# Mutating a nanobody against pyridoxamine 5'-phosphate oxidase

The target is pyridoxamine 5'-phosphate oxidase from Streptomyces.

Target sequence: MLENDAFRILDRQECLRLLAEVPVGRVVYTQQALPAVLPVDFSLDGDASVLLHTSAGSDLVRAVDGVVVAFEADEFTAATRSGWSVIVTGRASVVTDAAEHERLSRTGPRSWTPVRDGVFVRIESELVTGREITGARTTR

Starting nanobody, numbered sequentially along the chain: EVQLVESGGGLVQAGGSLRLSCAASGSIANAKYVGWYRQAPGKQRVVVASILSSGLALYSNSVKGRFTISRDNAKNTVYLQMNSLKPEDTAVYYCWLVTPSDRDYWGQGTQVTVSS

This is the structural model for those sequences.
């Protein structure tokens, strides 16, 4: 039997720290006037942005360049009914500068599957919001 | 191990063109990136252009629209076509290759001098 759940609103620094702990999130964007959600590998570039590594020819790249999108990551433990979620909202852009691409290639995200020949998409962390949920107790 | 040998440098008047070539001793087809750096007198070595295995080319802002990188995998050769050259393009140009394991290989460099 569940009693009251508790949650805590996370500040920006807590959100960014939690994002660094998971390798996968979801990009939420508009494609042809419809909502789209795509699971993606990601990393952070300091405190400033979320970085994705994807195929240069993908629909994602074409849909998000220059557009405001959302990015979400979370981690929940079913046994304790607890966890966190973080949403980053900001302008996305494709990295076209050779120097920036080289730097990111050494420090940036790695895909779950090999992408021999990808590009980076940067989502600026213009708005960062997050919640932590502390689990409910169960009774016999 | 990969050896890289540049050629095609020289002296050119501003507004002119040069084409650099880089011959590799091994296959470039599976390289993570191949490309060009340059080092101007008294400055750090900086990337100019790179080309991915897919053929996608990336450029520094200072050379976009003027320089074109290409590669010929059958000849294991990378090219840099440099048009509309400016005195600030004067530098030693280095061919550069990065493996999938992030190991770098460098050529010995070729001098490009652009006179005003």
């Amino acid at each position: 039997m569940l009693e009251n759940d508790a949650f805590r609103i996370l500040d920006r620094q807590e959100c960014l720290r939690l994002l660094a702990e998971v390798p996968v999130g979801r990009v939420v964007y508009t494609q042809q006037a419809l909502p789209a959600v795509l699971p993606v590998d990601f990393s952070l570039d300091g405190d400033a942005s979320v970085l994705l590594h994807t195929s240069a020819g993908s629909d994602l790249v074409r849909a998000v360049d220059g557009v405001v999108v959302a990015f979400e990551a979370d981690e929940f433990t079913a046994a304790t009914r607890s966890g966190w979620s973080v949403i980053v909202t900001g302008r996305a852009s494709v990295v076209t500068d050779a120097a920036e691409h080289e730097r990111l290639s050494r420090t940036g995200p790695r895909s779950w599957t090999p992408v021999r020949d990808g590009v980076f998409v940067r989502i600026e962390s213009e708005l960062v919001t997050g919640r932590e949920i502390t689990g409910a107790r169960t009774t016999r | 191990e990969v050896q890289l040998v540049e050629s095609g440098g020289g002296l050119v008047q501003a507004g002119g063109s040069l084409r650099l070539s880089c011959a590799a001793s091994g296959s470039i087809a599976n390289a993570k990136y191949v490309g060009w750096y340059r080092q101007a007198p008294g400055k750090q070595r900086v990337v100019v252009a790179s080309i991915l295995s897919s053929g996608l080319a990336l450029y520094s802002n200072s050379v976009k629209g003027r320089f074109t990188i290409s590669r010929d995998n059958a000849k294991n050769t990378v090219y840099l076509q440099m048009n509309s050259l400016k005195p600030e393009d004067t530098a030693v140009y280095y061919c550069w290759l990065v493996t999938p394991s992030d190991r770098d290989y460098w050529g010995q460099g070729t001098q490009v001098t652009v006179s005003s």

All structures and binding outcomes here are computed predictions, not measurements.

1. Do S54K and V98I together weaken or strengthen binding? They weaken it greatly, by prediction. The binder's Ser54, in CDR2, starts with two hydrogen bonds to target Asp117, while its Val98, in CDR3, has no lasting contact. Losing those bonds may be the cost, but the candidate cannot be placed reliably on the target.

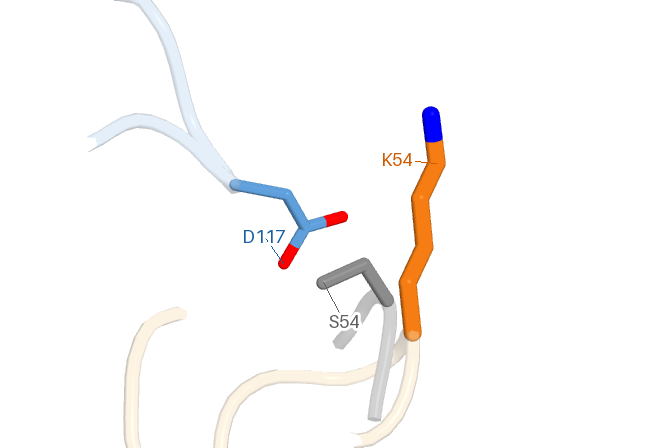
S54K beside target Asp117, with the old side chain gray, the new one orange and the target blue. In every panel, a dashed line is a polar contact in that particular model; the text goes by what most predictions agree on, which may be fewer bonds.

2. How would binding shift if the starting nanobody took on S53T and A57T? It would probably weaken sharply. In the binder's CDR2, Ser53 only grazes target Arg116 and Asp117, and Ala57 has no regular partner. No dependable pose emerges, and these sparse contacts do not explain the loss.

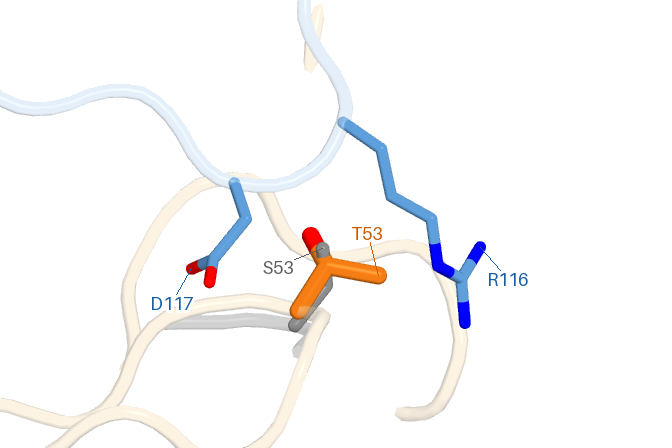
S53T beside target Arg116 and Asp117.

3. What is the expected effect of Y33P, L52M and S53T? Essentially none, so the start remains the running best. The pose shifts, and binder position 33, in CDR1, trades target His101 for Arg116. The binder's Met52 reaches target Gly118 as well as Asp117, and its Thr53 gains hydrogen bonds to Asp117 while its Ser54 loses one. Gains and losses plausibly cancel.

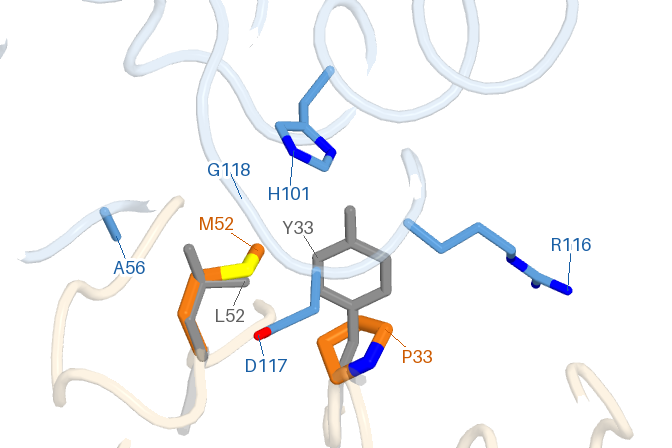
L52M and Y33P near target His101, Arg116, Asp117 and Gly118, with the old binder laid onto the new pose.

4. How would you sum up the consequence of S53H with L56F? Predicted binding improves, and this candidate becomes the running best. The binder's His53 gains a backbone hydrogen bond to target Asp117. Where binder Leu56 merely brushes target Ala56 and Val119, phenylalanine rests against both and against Thr96. The larger ring seems to suit this mostly nonpolar patch, though either mutation could supply the gain.

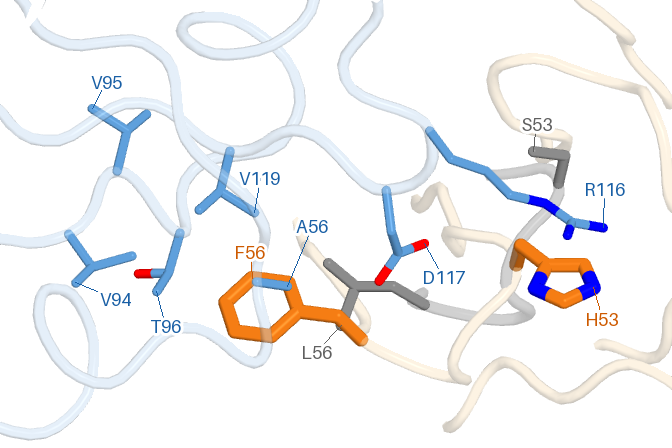
L56F and S53H among target Ala56, Thr96, Asp117 and Val119.

5. Is the new running best likely to gain or lose affinity with Y33T and S54H? It is predicted to lose. Binder Tyr33 lies against target His101 and Ser105 and hydrogen-bonds to Glu102, all on a helix that threonine appears too short to reach. Binder His54 still touches target Asp117, but without serine's hydrogen bonds.

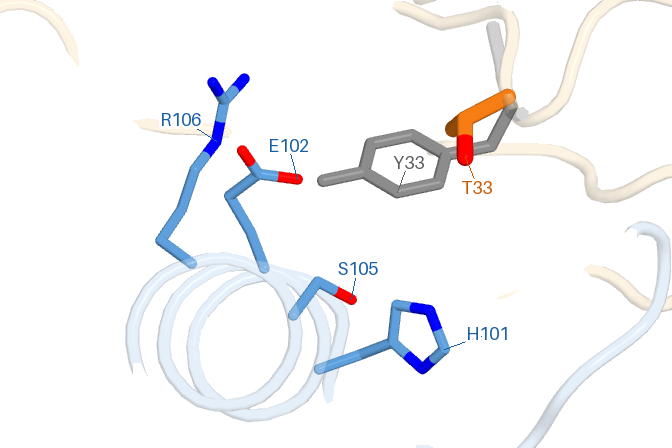
Y33T facing target His101, Glu102 and Ser105.

6. Y33W with L52K: good idea or bad idea for binding? Bad, with a large predicted drop. Tryptophan lacks the hydroxyl that binder Tyr33 offers target Glu102, and lysine puts a charge where binder Leu52 leans on target Asp117. That charge looks attractive on paper, but there is no trustworthy pose to show a salt bridge.

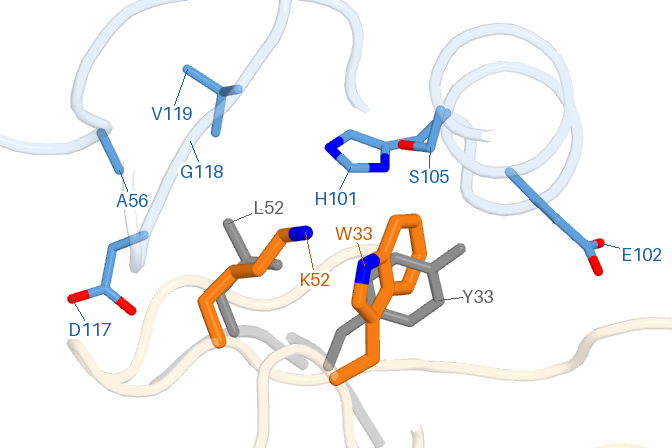
L52K and Y33W near target His101, Glu102 and Asp117.

7. Do L52A and F56H strengthen binding or weaken it? They weaken modelled binding considerably. The binder's Ala52 still meets target Asp117, but its His56 loses target Thr96, as does the backbone of its Tyr59. A smaller, more polar ring may fit this patch poorly, although the trimmed leucine could share the blame.

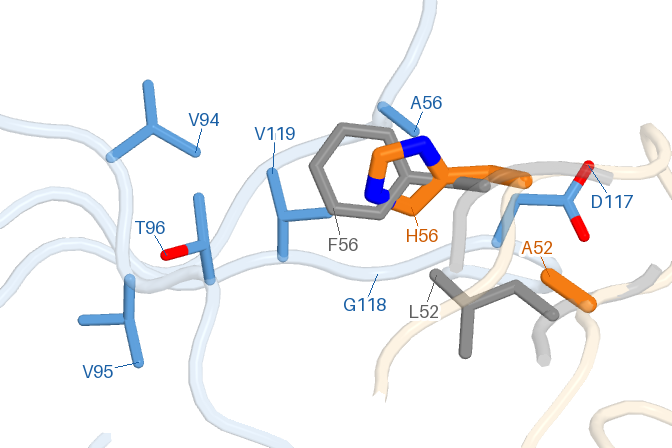
F56H and L52A among target Ala56, Thr96, Asp117 and Val119.

8. Which way would binding move with L52M and D104N? It is predicted to fall steeply. Binder Asp104, in CDR3, forms a salt bridge with target Arg106, whereas neutral asparagine finds no steady partner. Binder Met52 keeps target Asp117 and adds Val119. The lost charge pair is the likelier cause, but it is not tested alone.

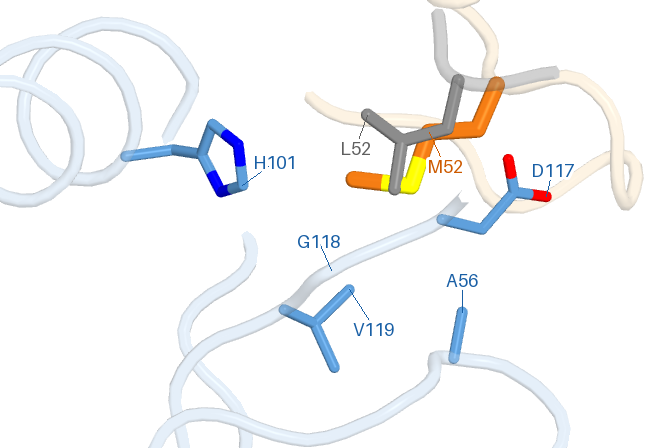
L52M beside target Asp117 and Val119.

9. What should we expect from S50M with D104Q? Greatly diminished binding is expected. Glutamine removes the binder's charge opposite target Arg106. In CDR2, binder Ser50 only skims target Ala98, and methionine may be too bulky there. Both explanations are tentative, since the modelled complex is unreliable.

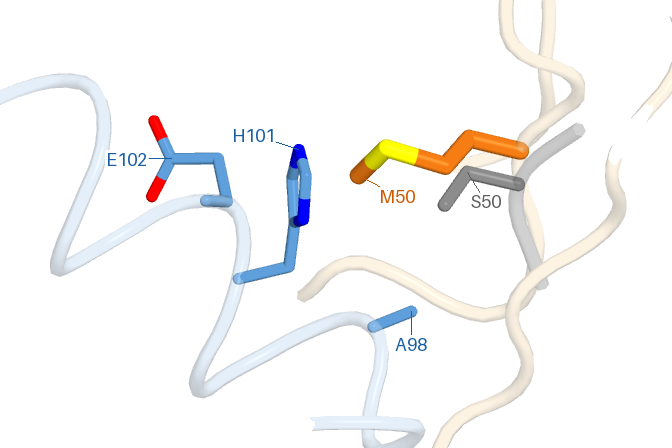
S50M near target Ala98, His101 and Glu102.

10. In brief, what do F56Y and L58S do to binding? They reduce it severely in the prediction. Binder Leu58, in CDR2, covers target Thr96, Asp97, Ala98 and His101, a surface serine could hardly span. Tyrosine adds a hydroxyl to the binder ring beside target Ala56 and Val119. Poorer nonpolar packing is a reasonable guess, with no credible pose to confirm it.

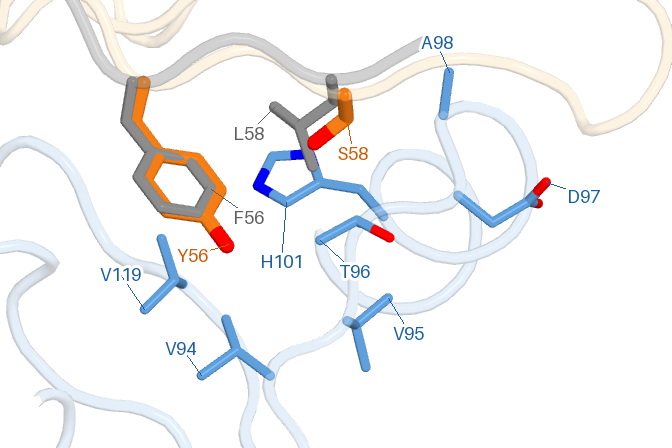
F56Y and L58S among target Thr96, Ala98, His101 and Val119.

11. Would S54D with F56Y gain affinity or lose it? A loss is predicted. Binder Asp54 gives up serine's hydrogen bonds to target Asp117, plausibly because two carboxylates repel. Binder Tyr56 keeps target Ala56 and Val119 but lets go of Thr96, so both mutations may contribute.

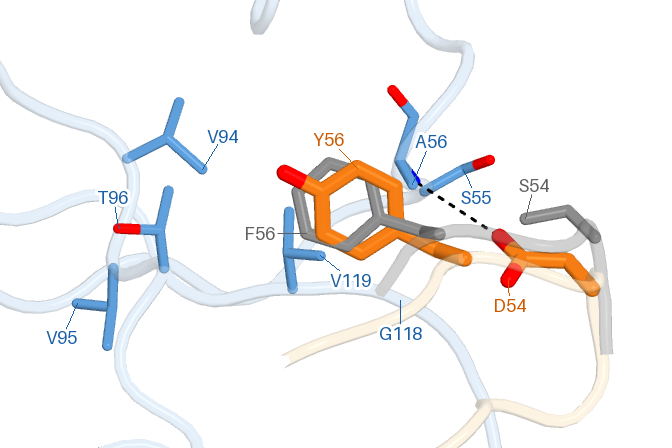
F56Y and S54D near target Ser55, Ala56, Thr96 and Val119.

12. Are Y33K, L58S and Y59N a good move or a bad one? A bad one, as computed binding drops a long way. Binder Lys33 makes a salt bridge with target Glu102, and binder Asn59 preserves the main-chain hydrogen bonds to target Thr96 and Ala98. Binder Ser58, however, loses target Asp97 and His101, and the packing of binder Tyr33 is gone too. Lost packing may outweigh the new charge pair.

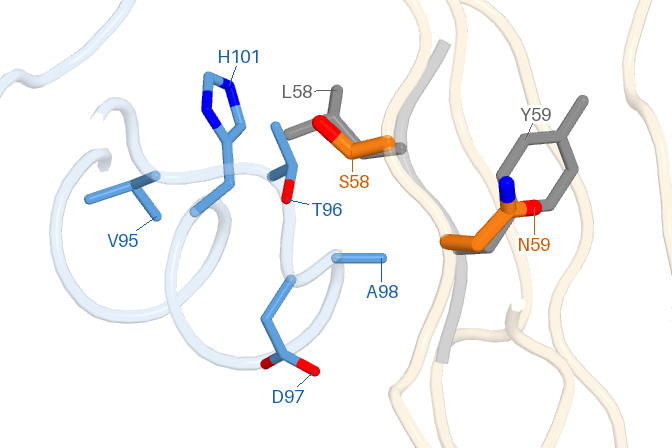
L58S and Y59N along target Thr96, Asp97, Ala98 and His101.

13. Does K32N with L52Y loosen or tighten binding? It loosens predicted binding markedly. Binder Lys32, in CDR1, has only a glancing contact with target Ser105, so suspicion falls on the bulky tyrosine replacing binder Leu52 next to target Asp117. With the candidate's placement uncertain, crowding remains a conjecture.

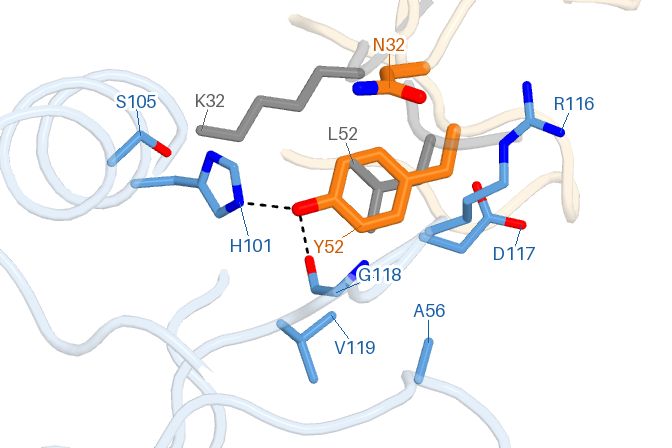
L52Y and K32N near target Ser105, Arg116 and Asp117.

14. How would binding respond to Y33D and W96A? It would be expected to weaken. The binder's Tyr33 and its CDR3 residue Trp96 both engage target Glu102, and neither replacement holds a contact. The salt bridge from binder Asp104 to target Arg106 also disappears. Removing two rings probably leaves this helix poorly covered, and aspartate is an unpromising neighbor for a glutamate.

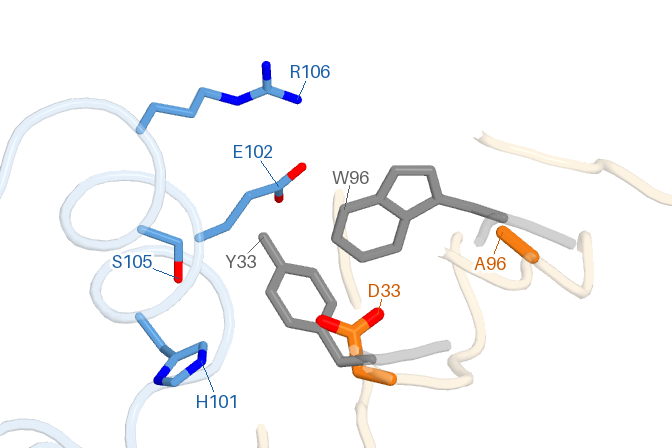
Y33D and W96A facing target His101, Glu102, Ser105 and Arg106.

15. What effect do you expect of N30S, K32D and L58F? Binding is predicted to improve, and all three pass into the running best. Neither of the binder's new CDR1 residues, Ser30 and Asp32, holds on to the target. Binder Phe58 keeps target Thr96, Ala98 and His101, drops Asp97, and adds Val95 and Val119. Reaching those two valines is the most plausible source of the gain.

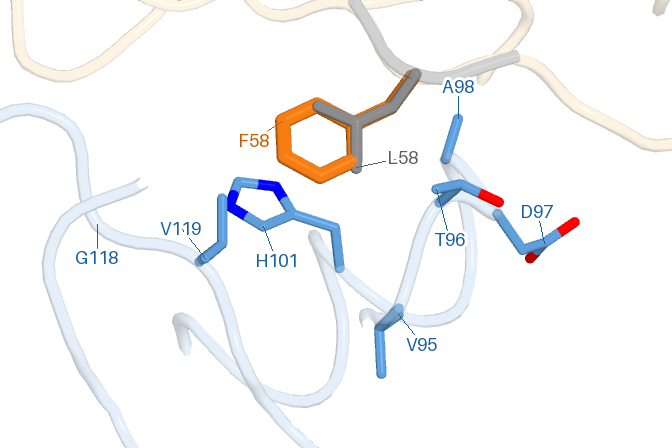
L58F among target Val95, Thr96, Ala98, His101 and Val119.

16. What is the upshot of Y33R with H53S? Stronger computed binding, which makes this the running best. Binder Arg33 replaces tyrosine's hydrogen bond to target Glu102 with a salt bridge, despite the like charge of target Arg106 nearby. Binder position 53 returns to serine, keeping the backbone hydrogen bond to target Asp117 and adding another. Both mutations appear to suit their acidic partners, and their contributions cannot be separated.

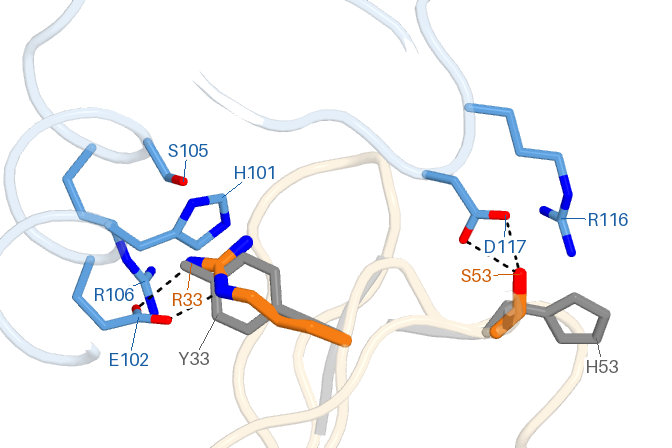
Y33R and H53S near target Glu102, Arg106 and Asp117.

17. Is affinity likely to rise or fall with F58L and D102N? It is predicted to fall. Back as leucine, binder position 58 loses target Val95 and Val119. In CDR3, binder Asn102 exchanges aspartate's salt bridge with target Arg110 for hydrogen bonds to target Ser105 and Arg106. Those bonds apparently fail to repay the combined losses.

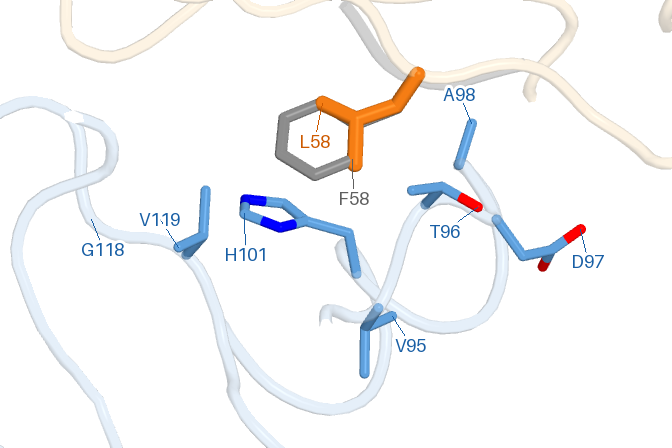
F58L among target Val95, Thr96, Ala98, His101 and Val119.

18. F56S with F58T: good or bad for binding? Bad, since predicted affinity plunges. The binder's two rings together cover target Ala56, Val94, Val95, Thr96, Ala98, His101 and Val119. Small polar side chains would presumably leave much of that surface bare, and no convincing pose is found.

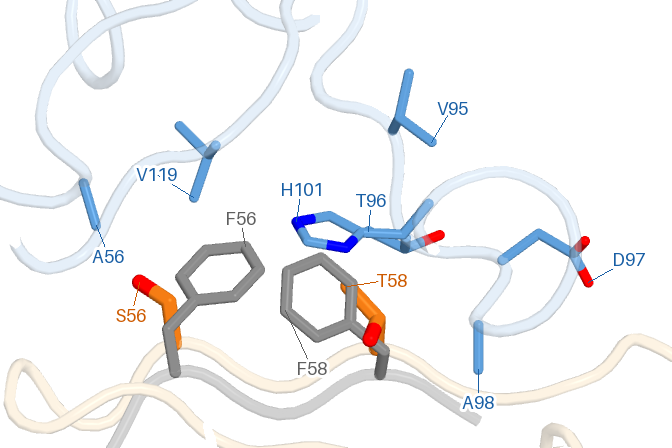
F58T and F56S near target Ala56, Val95, Thr96, His101 and Val119.

The best design overall is candidate 16, predicted to bind far better than the start and modelled with a confident interface. It carries N30S, K32D, Y33R, L56F and L58F, with position 53 back at its original serine.

Final sequence: EVQLVESGGGLVQAGGSLRLSCAASGSIASADRVGWYRQAPGKQRVVVASILSSGFAFYSNSVKGRFTISRDNAKNTVYLQMNSLKPEDTAVYYCWLVTPSDRDYWGQGTQVTVSS

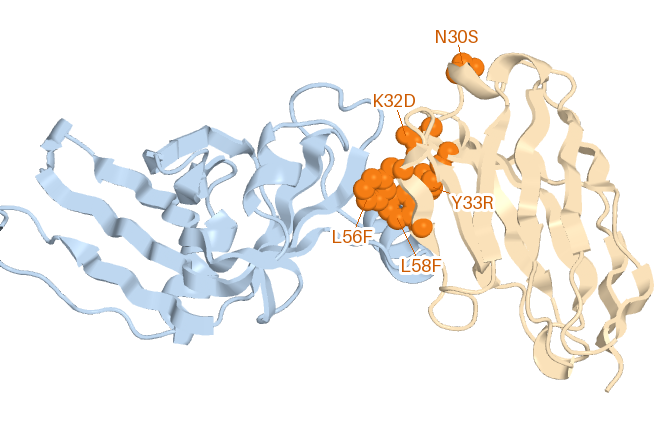
The whole final complex, with the target pale blue, the binder pale orange and the side chains that differ from the start as orange spheres.

What does this target want from a binder? The predictions favor phenylalanines at binder positions 56 and 58, spread over the target surface around Val95, Thr96 and Val119. Beside them, they favor the binder's Leu52, Ser53 and Ser54 around target Asp117, with the small serines supplying hydrogen bonds. Binder position 59 holds target Thr96 and Ala98 through its backbone.

Along the target's helix and the loop beyond it, the predictions favor complementary charges: binder Arg33 with target Glu102, binder Asp104 with target Arg106, and binder Asp102 with target Arg110. The binder's Trp96 and framework Val47 add packing against that helix.

They disfavor candidates with smaller or more polar side chains at binder positions 56 and 58, a replacement for Ser54, or neutral amides in place of the two CDR3 aspartates. A salt bridge at position 33 does not appear to make up for lost packing. Because every candidate combines mutations, each of these preferences is an inference about a position's share in the result.